User: The target is LYR motif-containing protein 9 from Danio rerio.

Target sequence: MSPVAGAKFVRTPLQLYRYLLRCCRLLPSEAMQKHYQHAIRQSYNSHVDEDDPQRIQMIIQRAISDADWILNKYTKKK

Starting minibinder: SEKAAEKIFDDRLAQVKDPEDADPTIVFILMEIFAFNPPKSKKMIKKLYKKSVKKLKSFKGVDPQDAKEALERLERMKNLKLSLN

Modelled complex:
């Protein structure tokens, strides 16, 4: 289960970007939140859009799954 | 460019120093690059994957199960990107 609401509705790179920024708000500290949000913004600002809708969806679904796993690791550690 | 993306990736991997967070951090770095700044060539895709694996394995303090899960995710990212060209 995704720890962040709305994962089922992510279909575009912009929506993925916004989803990842929301995921960062669940990170354990403000410093960590700001660090990863900055990294995501840098990566998104330099991105090149993929034209193939099928490739976009496969990339997005992989990224959502990985983001969920990442959040579980950060929030369960200690 | 592909060289610029590799430099960003290398700089971010070099900042990973805490074995306690290495597994989720390395997975995050590769996921983000592959999602927003994917390399175009299969050679570069494999190169970034190999660098990620090497970096993760350089840490001795990562829980073996966490390392296994992270390695599996890194490999799946690589395989997906290779299949998409």
């Amino acid at each position: 289960m995704s720890p962040v609401a709305g994962a089922k509705f992510v279909r575009t790179p912009l929506q993925l970007y916004r989803y990842l920024l929301r995921c960062c708000r669940l990170l354990p500290s403000e410093a960590m939140q700001k660090h990863y949000q900055h990294a995501i913004r840098q990566s998104y600002n330099s991105h090149v859009d993929e034209d193939d809708p099928q490739r976009i969806q496969m990339i997005i679904q992989r990224a959502i799954s990985d983001a969920d796993w990442i959040l579980n690791k950060y929030t369960k550690k200690k | 460019s592909e060289k610029a993306a590799e430099k960003i990736f290398d700089d971010r991997l070099a900042q990973v120093k805490d074995p306690e967070d290495a597994d989720p951090t390395i997975v995050f770095i590769l996921m983000e690059i592959f999602a927003f700044n994917p390399p175009k060539s299969k050679k570069m895709i494999k190169k970034l994957y190999k660098k990620s694996v090497k970096k993760l394995k350089s840490f001795k303090g990562v829980d073996p199960q966490d390392a296994k899960e992270a390695l599996e995710r890194l490999e799946r990212m690589k395989n997906l990107k290779l299949s998409l060209n």

Advisor: All structures and outcomes here are a model's predictions, unverified by measurement.

User: Would Arg73Asn strengthen the binder's grip?

Advisor: No, it weakens the predicted grip. In binder helix 4, Arg73 forms a salt bridge with target Asp66, hydrogen-bonds to target Ser65 and rests against target Trp69. With the shorter, neutral asparagine, the binder sits differently and this position meets target Asn45 and Val48. Arginine's reach and charge probably help anchor the pose, and the start remains the working design.

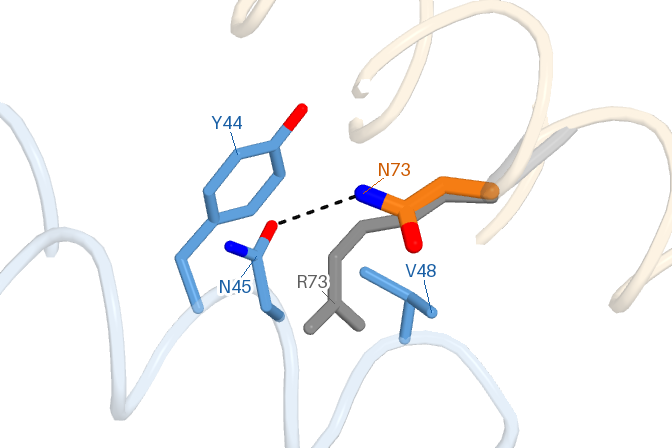
Arg73Asn near target Tyr44, Asn45 and Val48, with the old binder overlaid on the new pose, the old side chain gray, the new orange and target residues blue. Throughout, dashed lines are the polar contacts of just the one model drawn; a bond that most other predictions lack is treated as absent in the text.

User: Is Met31Trp+Glu32Leu a better binder than the working design?

Advisor: No, it is predicted to be poorer and is dropped. In binder helix 2, Met31 nestles against target Leu20, Ala63 and Asp66, whereas tryptophan finds no stable partner. The binder shifts, and its position 32 trades a hydrogen bond to target Ser43 for contact with target Ala63. Tryptophan may be too bulky, though its effect is not isolated.

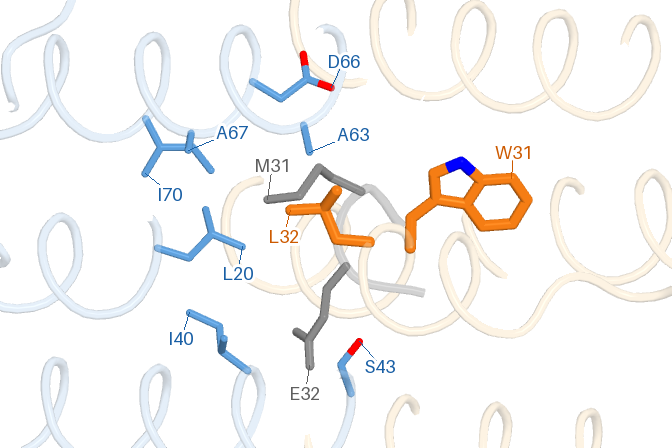
Met31Trp+Glu32Leu with target Leu20, Ser43, Ala63 and Asp66.

User: How would you tag Thr25Trp+Arg73Phe: better, worse or tie?

Advisor: Worse, by a large predicted margin, so it is discarded. These aromatics replace side chains that hydrogen-bond to the target's Tyr36, Tyr74 and Ser65 and pair with its Asp66. Losing those polar anchors may be the cause, but the binder cannot be placed reliably enough to read new contacts.

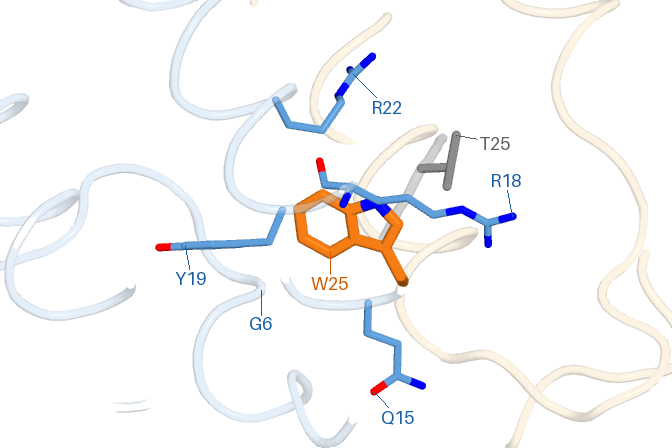
Thr25Trp near target Gln15, Arg18 and Tyr19, with the old binder overlaid on the new pose.

User: Would Asp23Ala tighten binding?

Advisor: Yes, modelled binding strengthens. This helix 2 position gives up a salt bridge with target Lys77, and alanine only grazes target Trp69. Elsewhere, binder Arg12 gains a hydrogen bond to target Gln42, and binder Met77 meets target Asp66. The local contacts do not explain the gain, which may be indirect. Asp23Ala enters the working design.

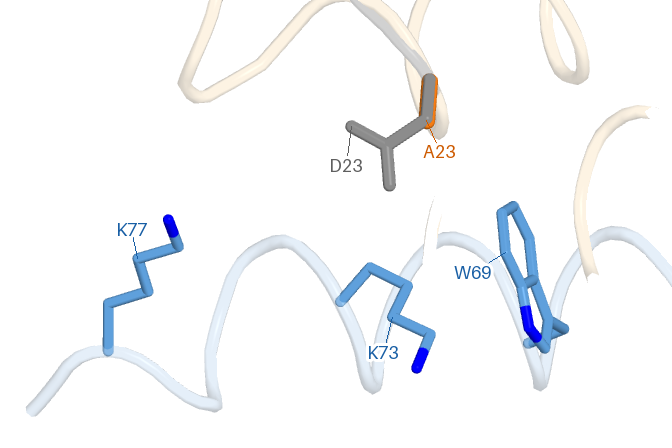
Asp23Ala with target Trp69, Lys73 and Lys77.

User: Does Phe28Met make a better binder?

Advisor: No, the predictions are on par. Binder Phe28, in helix 2, covers the target's Tyr36, Ala39, Ile40 and Ile70, while methionine retains only Tyr36 and Ile70. A slimmer hydrophobic side chain seems adequate, but phenylalanine stays.

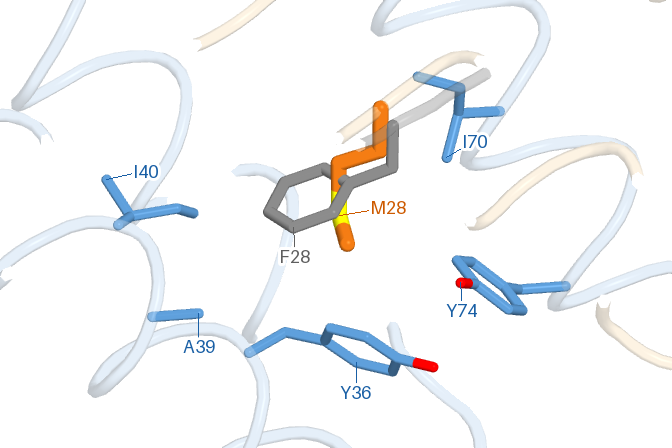
Phe28Met with target Tyr36, Ala39, Ile40 and Ile70.

User: Is Ile8Phe+Arg76Gly better, worse or a tie?

Advisor: A computed tie, so neither edit is kept. In binder helix 1, Ile8 has no lasting target contact, and phenylalanine just brushes target Gln42 and Ser43. In helix 4, glycine replaces packing against target Arg62 with a backbone hydrogen bond. Relief from two neighbouring positive charges may offset the lost packing.

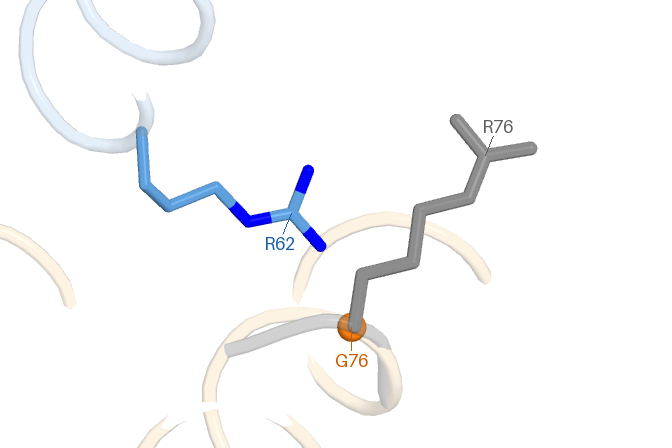
Arg76Gly with target Arg62.

User: Would Ile8Phe+Glu32Leu strengthen the grip?

Advisor: Yes, it is expected to. Binder Phe8 now lies against target Gln42 and Ser43. Binder Leu32 exchanges glutamate's hydrogen bond to target Ser43 for packing on the target's Ala39, Ile40 and Ser43, a largely nonpolar patch that plausibly suits leucine. Each edit has appeared in another pair without a gain, so neither earns sole credit. Both join the working design.

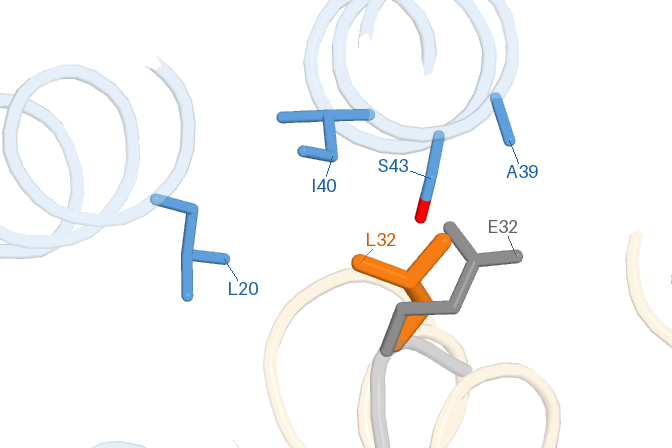
Glu32Leu with target Leu20, Ala39, Ile40 and Ser43.

User: Is the Arg12Asn variant the better binder?

Advisor: No, the model puts them level. From helix 1, binder Arg12 hydrogen-bonds to target His38 and Gln42, whereas the shorter asparagine only skims that area. Those bonds appear dispensable, though arginine is retained.

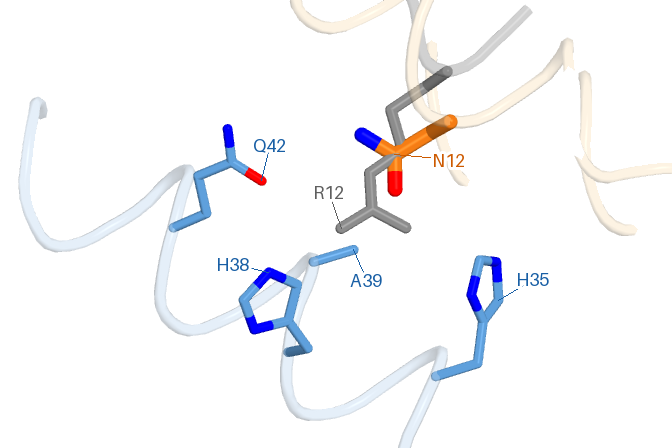
Arg12Asn with target His35, His38, Ala39 and Gln42.

User: Which tag fits Lys40Ile+Leu80Asp: better, worse or tie?

Advisor: A predicted tie. Binder loop position 40 makes no consistent target contact either way. In helix 4, binder Leu80 leans on target Met58 and Arg62; aspartate loses the former but forms a salt bridge with the latter, perhaps an even trade. Neither edit carries forward.

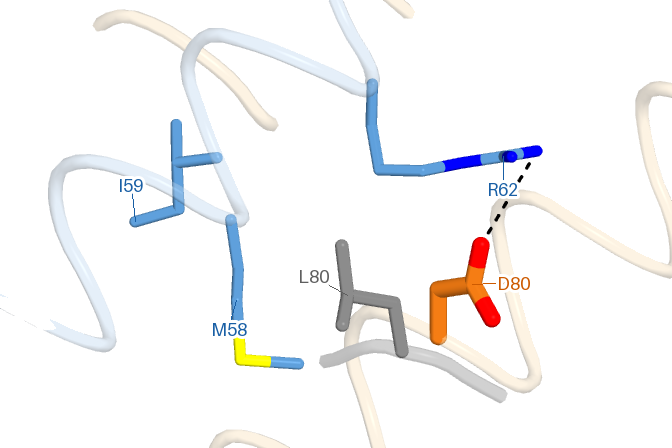
Leu80Asp with target Met58, Ile59 and Arg62.

User: Would Thr25Glu+Asn37Ser give a firmer hold?

Advisor: No, predicted binding stays roughly where it is. Binder position 25, in helix 2, swaps hydrogen bonds with target Tyr36 and Tyr74 for one with target His35. In the following loop, binder Asn37 bonds to target Ser43 and Ser46, while serine reaches only the latter. Both sites keep a polar partner, which may suffice. The working design stands.

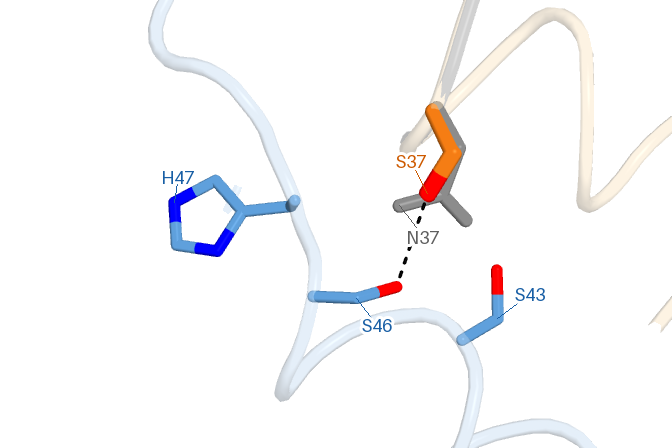
Asn37Ser with target Ser43, Ser46 and His47.

User: Does Arg76Gly+Lys81Gln outperform the working design?

Advisor: No, they are modelled as comparable, and the variant is set aside. In helix 4, binder Arg76 contacts target Arg62, and binder Lys81 contacts target Ile59. Their replacements hardly reach those partners, suggesting that neither contact is essential.

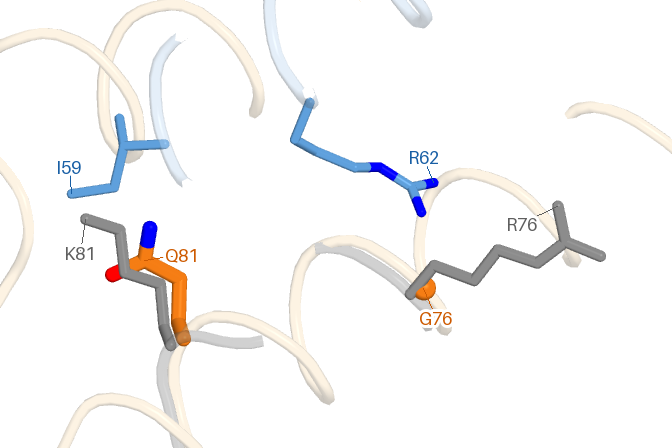
Arg76Gly+Lys81Gln with target Ile59 and Arg62.

User: Better, worse or tie for Asn37Ser+Lys81Gln?

Advisor: A tie in the model, so nothing changes. Serine reduces binder Asn37's hydrogen bonding to a link with the backbone of target Ser46, and glutamine loosens contact with target Ile59. A new salt bridge from binder Asp21 to target Lys77 may compensate.

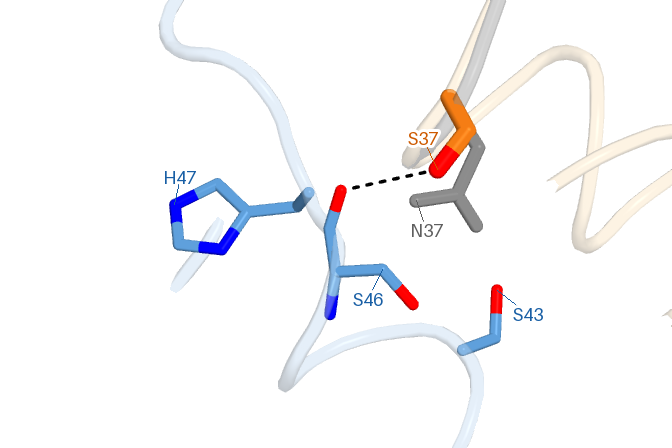
Asn37Ser with target Ser43, Ser46 and His47.

User: Would Val27Ile+Glu69Tyr strengthen binding?

Advisor: No, computed binding is about the same. In helix 2, binder Val27 touches the target's Asp66, Trp69 and Ile70; isoleucine keeps only the first. In helix 4, tyrosine loses binder Glu69's salt bridge with target Lys73 and hydrogen bond to target Trp69, but still lies against that ring and bonds to target Asp66. These exchanges may balance, and neither edit is kept.

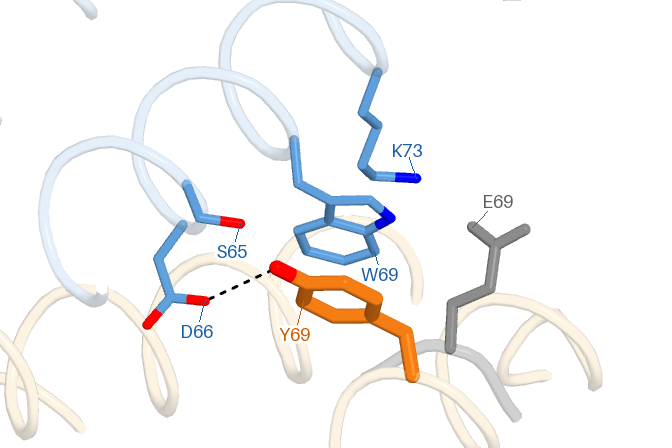
Glu69Tyr with target Ser65, Asp66, Trp69 and Lys73.

User: Is Thr25Glu+Lys81Gln a better binder than the working design?

Advisor: Yes, it is predicted to be better and becomes the working design. Binder Glu25 again bonds to target His35 instead of the two tyrosines, and binder Gln81 only grazes target Ile59. The backbone of binder Leu32 gains a hydrogen bond to target Ser43. All these features also occur in tied variants, so the contacts do not explain the gain, and neither edit can be credited alone.

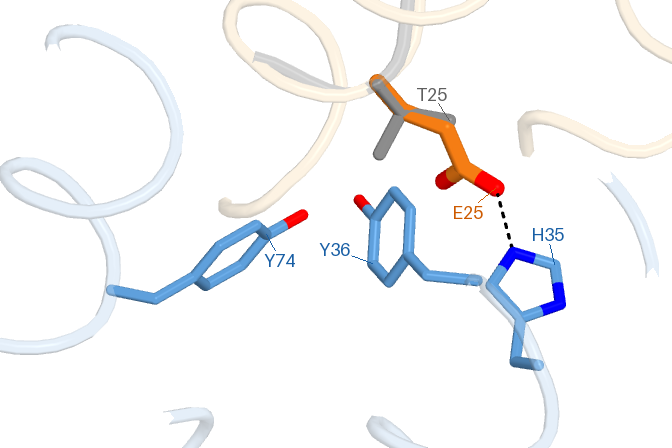
Thr25Glu with target His35, Tyr36 and Tyr74.

User: How does Asn37His+Gln81Leu rate: better, worse or tie?

Advisor: An expected tie, so it is not adopted. Histidine preserves the binder loop's hydrogen bonding to target Ser43 and Ser46, and leucine restores packing against target Ile59. Meanwhile, binder Met31 loses contact with target Leu20 and Ala67, possibly cancelling any benefit.

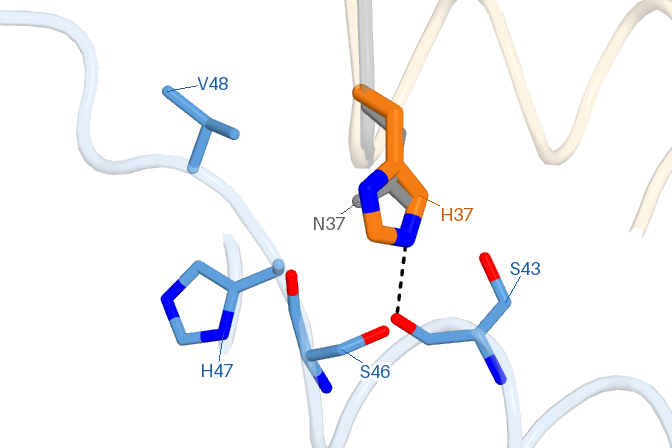
Asn37His with target Ser43, Ser46, His47 and Val48.

User: Which design ranks highest overall?

Advisor: The one carrying Ile8Phe+Asp23Ala+Thr25Glu+Glu32Leu+Lys81Gln, which is predicted to be far better than the start.

Its sequence: SEKAAEKFFDDRLAQVKDPEDAAPEIVFILMLIFAFNPPKSKKMIKKLYKKSVKKLKSFKGVDPQDAKEALERLERMKNLQLSLN

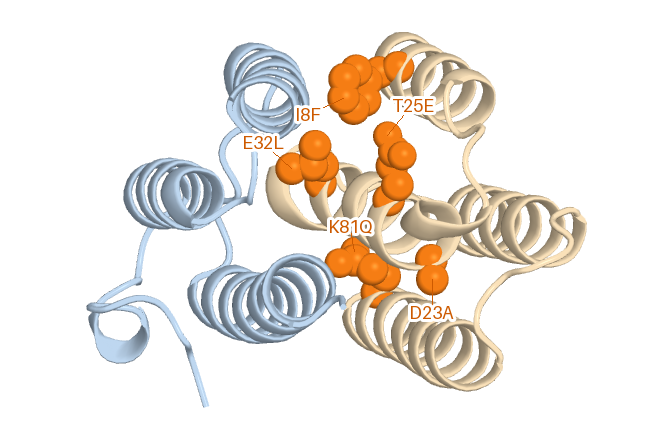
The final complex, with the target pale blue, the binder pale orange and side chains that differ from the start as orange spheres.

User: What does this target want from a binder?

Advisor: The predictions favor a hydrophobic face on binder helix 2. Its Pro24, Val27, Phe28, Met31 and Leu32 cover a target surface including Leu20, Tyr36, Ile40, Trp69 and Ile70. Binder Phe36, never varied, sits among the target's Leu16, Tyr17 and Tyr44. In the binder, methionine is tolerated at 28, alanine beats aspartate at 23, and two pairs are favored: Phe8 with Leu32, and Glu25 with Gln81.

On helix 4, they favor a long, positive side chain at binder position 73, where arginine engages the target's Ser65, Asp66 and Trp69. Binder Met77, Leu80 and Leu84 extend the interface toward target Met58 and Arg62. Binder position 37 accepts several hydrogen-bonding side chains, and positions 12, 69, 76 and 80 also show latitude.

The predictions argue against replacing binder Arg73 and, with less certainty because those edits come in pairs, against tryptophan at binder positions 25 and 31.